User: The target is a DUF6984 domain-containing protein from Hymenobacteraceae.

Target sequence: MTKRPIKEQELNLVKHLLQLTSKLNFDLTKFTTVIELEDGGMGSIRFINNKPARVYGTDLVQVEYIDEDKVPVLITVTIGNHQELFELEFWKVDFGKLLRNPNPSEITIKN

Starting nanobody, numbered sequentially: QVQLQESGGGSVQAGGSLKLSCAASGRFSDDTQIGWFRQAPGQDREFVATILGLTNTYYADSVKGRFTISRDNAKNTGYLQMNSLKPEDTAVYYCAAKEYIDRNRGVVETYWGQGTQVTVSS

This is the structural model for those sequences.
């Protein structure tokens, strides 16, 4: 798995989603390195830190985006077992690849 | 590797019903997404329906209100109930499953069945 800097569009999306919850505050200046998940091109990323034995903990916020092909994509910010930002997950419901990264204005609250 | 086998296809008159099954060789987890796709001759495979978890469903507009997807994890089987069938529903129907195979590494895999023919005559 290849580490890379978080893209500005990814960071802006995470900021937006965290503001929707207003439940937790994270210092996003500390979440600058990510890996791309082997998720079949859906575009999910994991935030990298040096904590040992990291695993998925829980979902923090989930929203919906309608991709260019009119297919829903579930977008989730997750928390790991050390109570840290874990992943920005994209899950396209028709098993397809993410066609375009969403802007915050394109997000709807999942009820 | 999980293998998927569809069954329940066949021929039916327009307005009729069929129920497709998708049996898995391995265990479906609650996190496994099950989907149905179809492909008519000379056309691209198109999305029909999917279920995430036990109750979160999505349908193509062309089948909404007529088709119902469900699953029975105890039997490792997904289902597609197809009602009010039309000739344009004629296609090979494929079951698919998508899941994390290594959640700690974030590895997702997609598995496909071999397909079952559905023919709807006028």
């Amino acid at each position: 798995m290849t580490k890379r800097p978080i893209k500005e569009q990814e960071l802006n999306l995470v900021k937006h989603l965290l503001q929707l919850t207003s439940k937790l505050n994270f210092d996003l200046t500390k979440f600058t390195t990510v890996i791309e998940l082997e998720d079949g091109g859906m575009g999910s990323i994991r935030f990298i830190n040096n904590k040992p034995a990291r695993v998925y903990g829980t979902d923090l916020v989930q929203v919906e985006y309608i991709d260019e092909d009119k297919v829903p994509v579930l977008i989730t910010v997750t928390i790991g077992n050390h109570q840290e930002l874990f992943e920005l997950e994209f899950w396209k419901v028709d098993f397809g690849k993410l066609l375009r990264n969403p802007n915050p204005s394109e997000i709807t609250i999942k009820n | 590797q999980v293998q998927l086998q569809e069954s329940g296809g066949g021929s039916v008159q327009a307005g009729g019903s069929l129920k497709l099954s998708c049996a898995a060789s391995g265990r479906f987890s609650d996190d496994t997404q099950i989907g149905w796709f179809r492909q008519a001759p000379g056309q691209d495979r198109e999305f029909v329906a999917t279920i995430l978890g036990l109750t979160n469903t999505y349908y193509a507009d062309s089948v909404k209100g007529r088709f119902t997807i469900s699953r029975d994890n105890a039997k490792n089987t997904g289902y597609l109930q197809m009602n009010s069938l039309k000739p344009e529903d004629t296609a090979v129907y494929y079951c698919a499953a998508k899941e994390y195979i290594d959640r700690n590494r974030g590895v997702v895999e997609t598995y496909w069945g071999q397909g079952t023919q559905v023919t709807v005559s006028s």

Reply: Every structure and outcome here is a prediction, with no binding measurements behind it.

User: What does Y58V do in the binder's CDR2?

Reply: It gives a predicted loss. Tyr58 rests against the target's Pro72 and Val93, whereas valine meets only Leu74, probably being too short to cover the same hydrophobic patch.

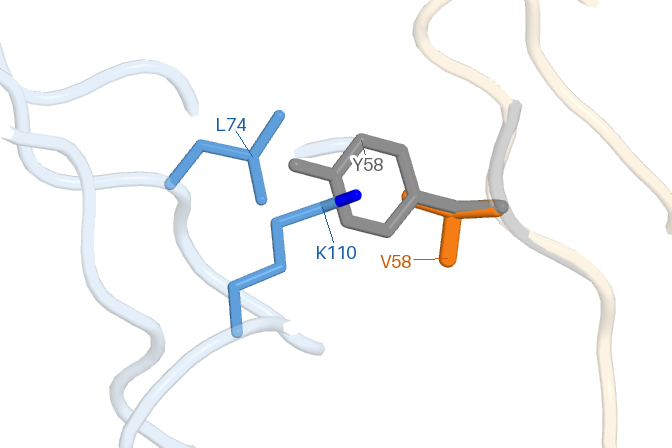
Y58V near target Leu74 and Lys110, with the old binder overlaid on the new pose (old side chain gray, new orange, target blue). The close-ups each come from a single predicted structure, whose polar contacts are dashed; the description keeps to bonds found in a majority of the models.

User: What about K98R with V107I, both in CDR3?

Reply: The pair is a predicted gain and becomes the running best. Like lysine, Arg98 lies against the target's Met42, Trp91 and Phe95 and hydrogen-bonds to the Lys92 backbone. Ile107 keeps valine's contact with target Glu38, while binder Leu52 newly reaches target Val93. Snugger packing may help, but neither mutation can be credited alone.

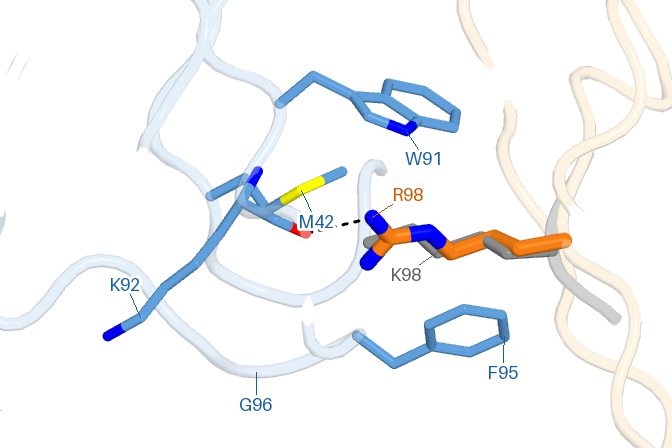
K98R beside target Met42, Trp91, Lys92 and Phe95.

User: On that design, how do Q33F in CDR1 and V108M in CDR3 fare?

Reply: They bring a predicted loss. Binder Gln33 hydrogen-bonds to the target's Trp91 and Val93 backbone; phenylalanine lies against Trp91 and Phe95 but cannot make those bonds. Met108 preserves valine's contacts, so the missing polar bonds are the likelier cause.

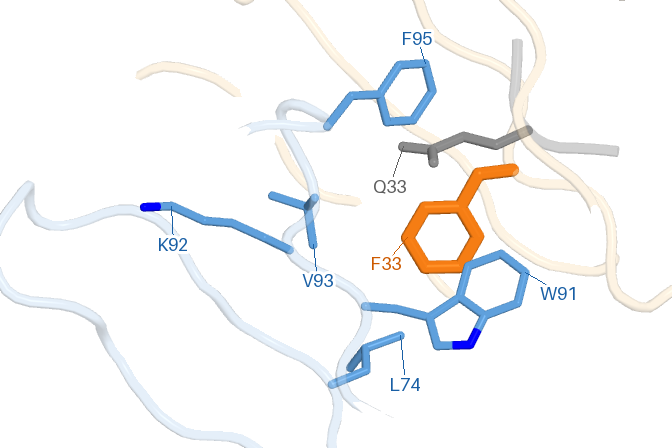
Q33F beside target Trp91, Val93 and Phe95.

User: And T50Y, Y58F, R98F and G106A together?

Reply: The predicted loss is large, and the binder cannot be placed reliably. In the running best, Thr50 touches target Val93, Tyr58 hydrogen-bonds to target Glu64, Arg98 bonds to the target's Lys92 backbone, and Gly106 skims the target around Glu38. Phenylalanines cannot supply those bonds, and the other replacements add bulk, but the cause remains uncertain.

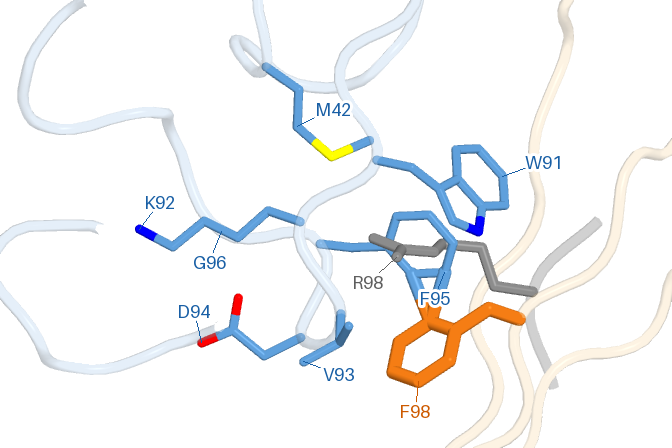
R98F with target Met42, Trp91, Lys92 and Phe95.

User: What happens with R103Y in CDR3?

Reply: A predicted loss follows. Arg103 forms a salt bridge with the target's Glu87 and leans on Tyr56. Tyrosine gives up both, keeping the backbone hydrogen bond to target Arg46. Pairing with the acid seems to outweigh any repulsion between the neighboring arginines.

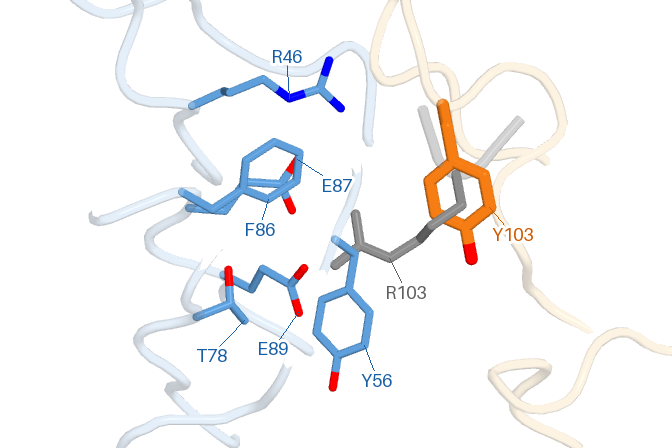
R103Y among target Arg46, Tyr56 and Glu87.

User: How about N56Q, A97D, R98V and R105L?

Reply: This trial shows a large predicted loss. Binder Val98 still touches target Trp91 and Phe95 but lets go of Met42 and Lys92, and binder Val108 loses its backbone bond to target Glu38. Binder positions 56 and 105 stay peripheral. Asp97 makes no lasting target contact and may disturb the base of CDR3, though its share is unknown.

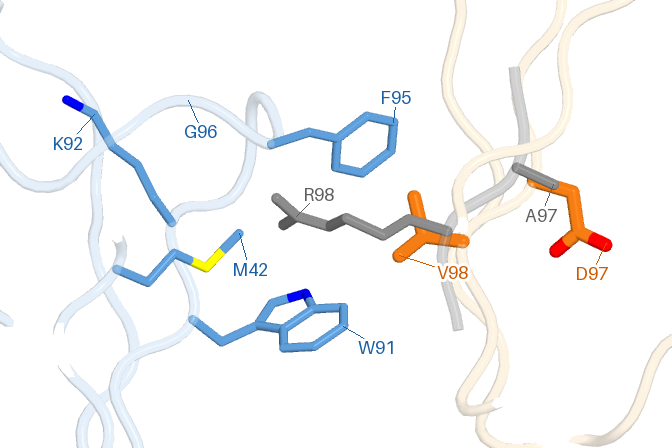
R98V and A97D near target Met42, Trp91 and Phe95.

User: What comes of G35L with Y58N?

Reply: A large predicted loss, with no dependable binding arrangement. Binder Gly35 only grazes target Phe95, but leucine may not fit a spot that has held no side chain. Asparagine also lacks the ring that Tyr58 sets against target Pro72 and Val93. Either could be responsible.

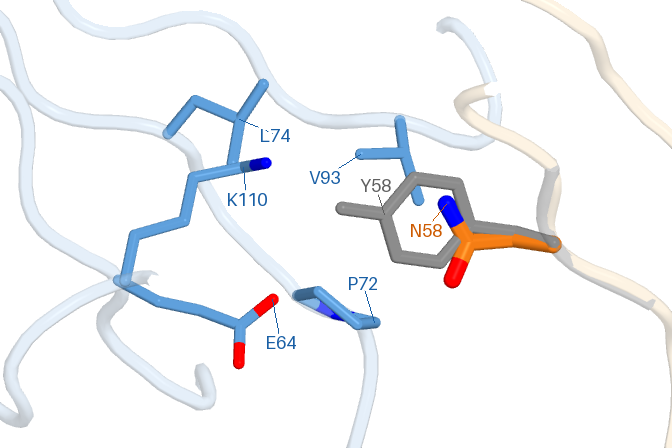
Y58N overlaid on the earlier design's pose, near target Glu64, Pro72 and Val93.

User: And I34L with Y58D?

Reply: Together they produce a large predicted loss. Binder residue 34 only brushes target Phe95 either way. Asp58 keeps target Pro72 and gains a salt bridge to Lys110, but loses Val93 and replaces the hydrogen bond to Glu64 with a nearby like charge. That repulsion and reduced packing plausibly outweigh the bridge.

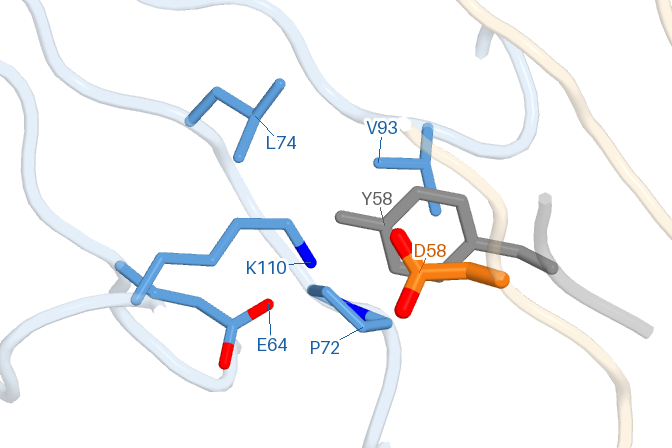
Y58D among target Glu64, Pro72, Val93 and Lys110.

User: What do G35D, Y58R, N104A and R105Y do?

Reply: They cause a large predicted loss, leaving the binder's placement unresolved. Binder Asn104 bonds to target Arg46 through its backbone, as alanine also could, and Arg105 is peripheral. Putting a charge at binder position 35, near target Phe95, and removing the Tyr58 ring are stronger suspects, though neither is isolated.

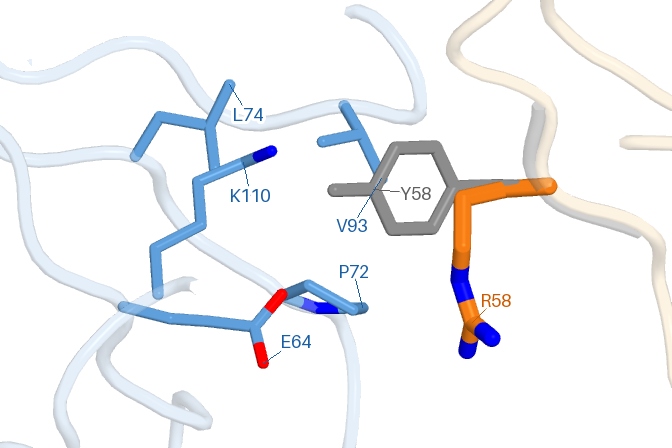
Y58R overlaid on the earlier design's pose, near target Glu64, Pro72 and Lys110.

User: What about Y100M alone, in CDR3?

Reply: The result is a large predicted loss. Tyr100 hydrogen-bonds to the target's Glu89 and lies against Trp91, while methionine merely skims Leu37 and Arg46. The site appears to need both an aromatic surface and a polar tip.

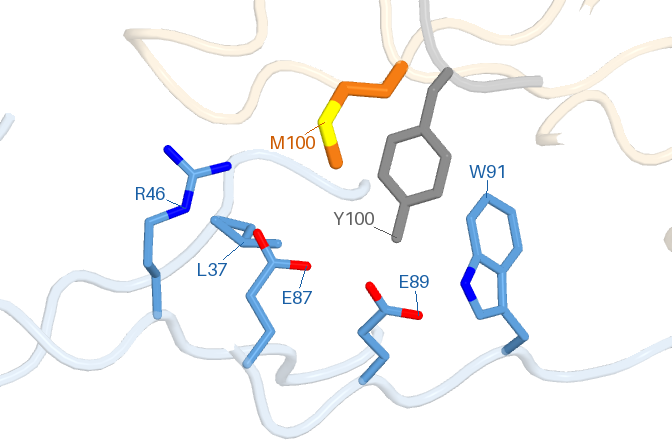
Y100M near target Leu37, Arg46, Glu89 and Trp91.

User: How does T50Y fare with N104T?

Reply: It comes out as a large predicted loss. Binder Thr104 retains asparagine's backbone bond to target Arg46. In CDR2, however, Tyr50 meets target Leu74 instead of Val93, and binder Gln33 loses its bond to the Val93 backbone. The ring may be too bulky for threonine's place.

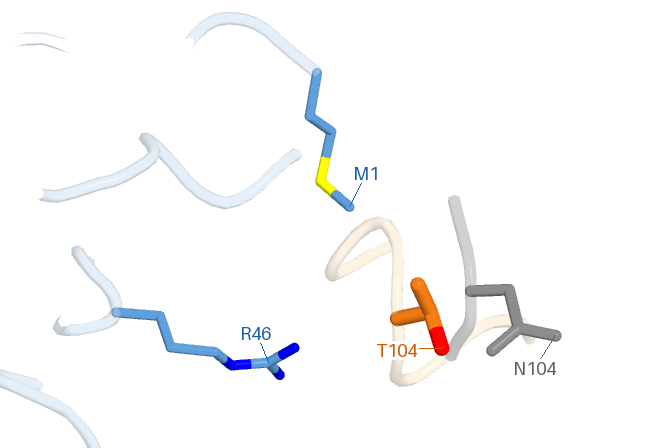
N104T near target Met1 and Arg46, with the old binder overlaid on the new pose.

User: And Y58M with R98K?

Reply: Here the predicted loss is large. Binder Met58 still covers target Pro72 and Val93 but cannot hydrogen-bond to Glu64. Lys98 matches arginine's contacts, while binder Arg103 loses its backbone bond to target Arg46. Since the starting design tolerates Lys98, losing tyrosine is the likelier problem, though the reversal may contribute.

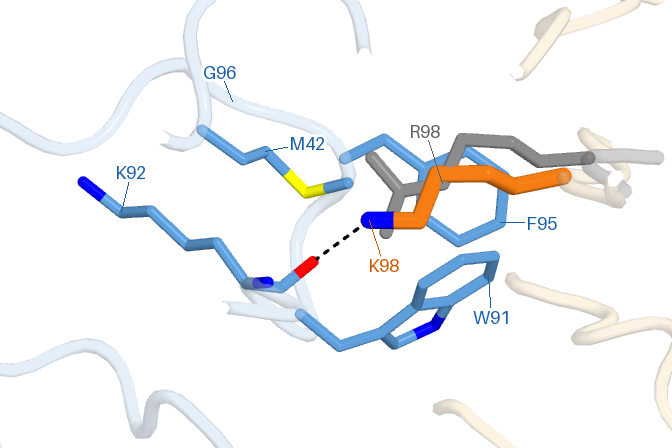
R98K beside target Met42, Trp91, Lys92 and Phe95.

User: What follows from L52I, R98Q, R105S and E109Y?

Reply: A predicted gain, making this the running best. Binder Ile52 keeps leucine's contact with target Val93, and Gln98 stays on target Trp91 and Phe95 while releasing Met42 and Lys92. Binder Ser105 remains peripheral, and residue 109 has no stable target contact before or after. Binder Asn104 gains a bond to the target's Tyr56 backbone as binder Arg103 loses its bond to target Arg46. These contacts do not clearly explain the gain, but position 98 evidently can do without a positive charge.

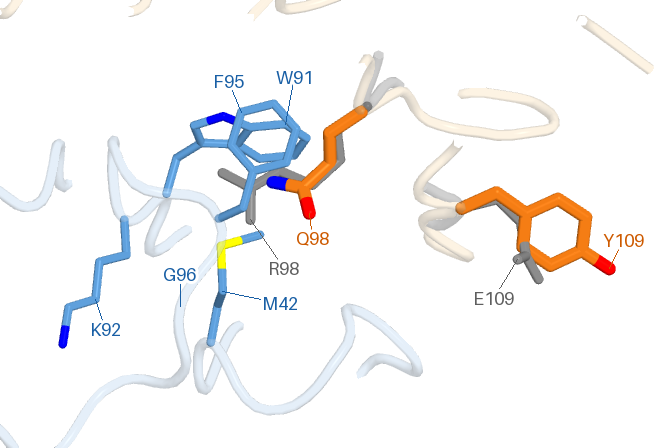
R98Q and E109Y, shown with target Met42, Trp91 and Phe95.

User: From there, what do T50N and S105H do?

Reply: They lead to a large predicted loss. Binder Asn50 still touches target Val93 and adds a hydrogen bond to its backbone, but binder Gln33 loses its bonds to that backbone and to target Trp91. His105 remains at the edge. Asparagine may be competing with Gln33 and upsetting a better arrangement.

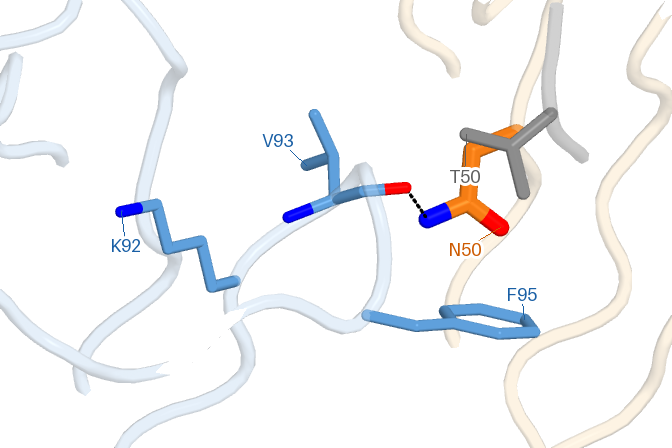
T50N near target Lys92, Val93 and Phe95.

User: What about I52L with S105Y?

Reply: That pairing is a large predicted loss. Binder residue 52 shifts from target Val93 to Leu74, and Tyr105 settles against target Met1. Hydrogen bonds disappear from binder Gln33, Tyr58 and Asn104. Leucine reaches Val93 in an earlier running best, so the shift may reflect the bulky Tyr105 or the combination.

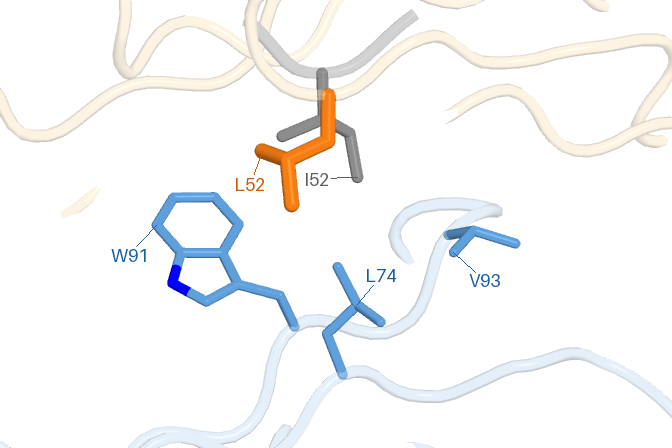
I52L near target Leu74, Trp91 and Val93.

User: And A96S with V108S, both in CDR3?

Reply: The outcome is a large predicted loss, with no reliable model of the complex. Binder Ala96 touches target Phe95, while Val108 rests against target Asp39 and Trp91 and pairs backbones with Glu38. Serines probably suit these aromatic neighbors poorly, although their separate effects are unknown.

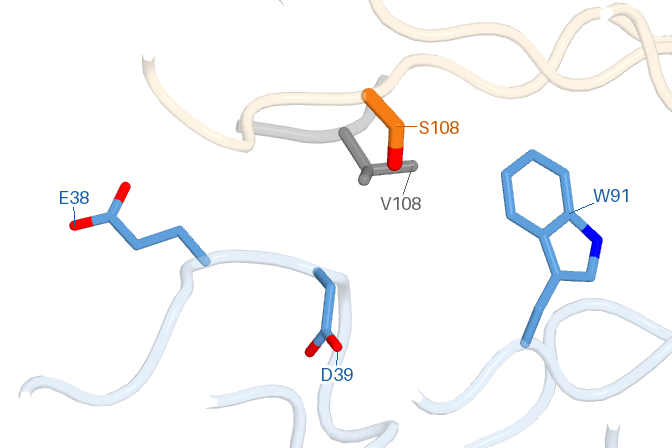
V108S with target Glu38, Asp39 and Trp91.

User: What does T110S do in CDR3?

Reply: It yields a predicted gain and becomes the running best. Threonine and serine both touch the target's Phe95, so the contacts leave this unexplained. Dropping a methyl group might ease the fit against the ring.

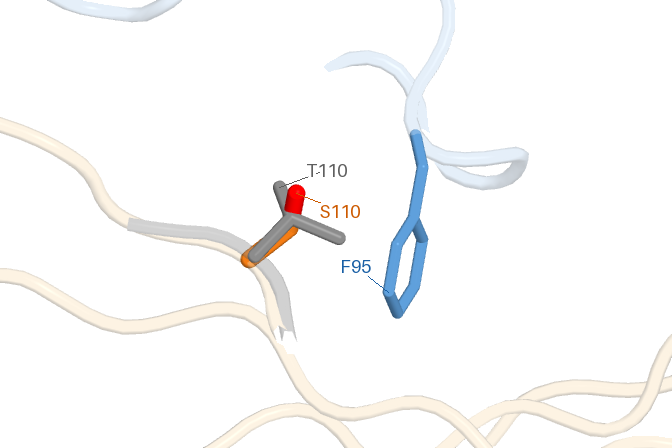
T110S beside target Phe95.

User: And T50F in CDR2?

Reply: There is a large predicted loss, and the binder finds no trustworthy position. Thr50 sits against target Val93, where a phenyl ring probably lacks room. That agrees with the trials containing T50Y, and here the mutation acts alone.

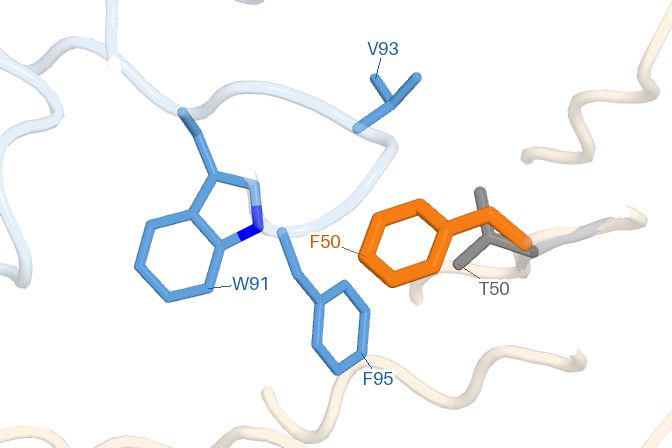
T50F overlaid on the earlier design's pose, near target Trp91, Val93 and Phe95.

User: Which design is best overall, and what does this target want?

Reply: The best carries L52I, K98Q, R105S, V107I, E109Y and T110S, a large predicted gain over the start with a confidently modelled interface.

Its sequence is: QVQLQESGGGSVQAGGSLKLSCAASGRFSDDTQIGWFRQAPGQDREFVATIIGLTNTYYADSVKGRFTISRDNAKNTGYLQMNSLKPEDTAVYYCAAQEYIDRNSGIVYSYWGQGTQVTVSS

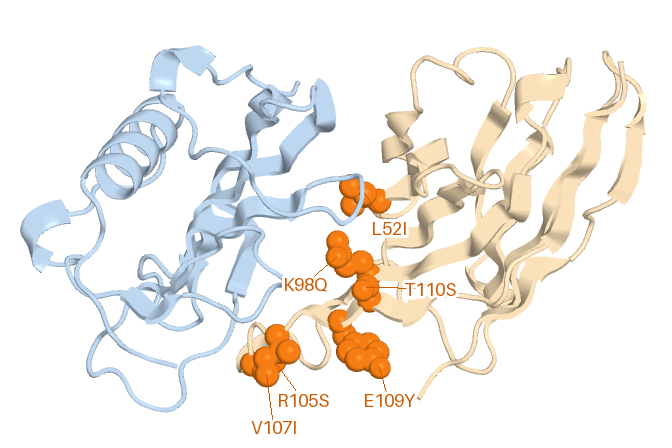
The final complex, with the target pale blue, the binder pale orange and side chains changed from the start as orange spheres.

The predictions favor close packing around the target's Trp91, Val93 and Phe95. On the binder, that means small residues at 50, 96 and 110, aliphatic ones at 52 and 108, and framework Phe37 and Phe47 against target Asp94. Binder position 98 accepts glutamine, arginine or lysine against Trp91 and Phe95.

They also favor side chains that combine packing with polar bonds: binder Gln33 with target Trp91 and the Val93 backbone, binder Tyr58 with target Glu64, Pro72 and Val93, and binder Tyr100 with target Glu89 and Trp91. Binder Arg103 supplies a positive charge for target Glu87 and Glu89.

The predictions disfavor rings at binder position 50 and the tested replacements of Tyr58, Tyr100 and Arg103. More tentatively, because these come only in combinations, they argue against replacing binder Gly35 or Gln33, or putting serines at 96 and 108. A new hydrogen bond or salt bridge is not expected to help if it displaces the contacts already there.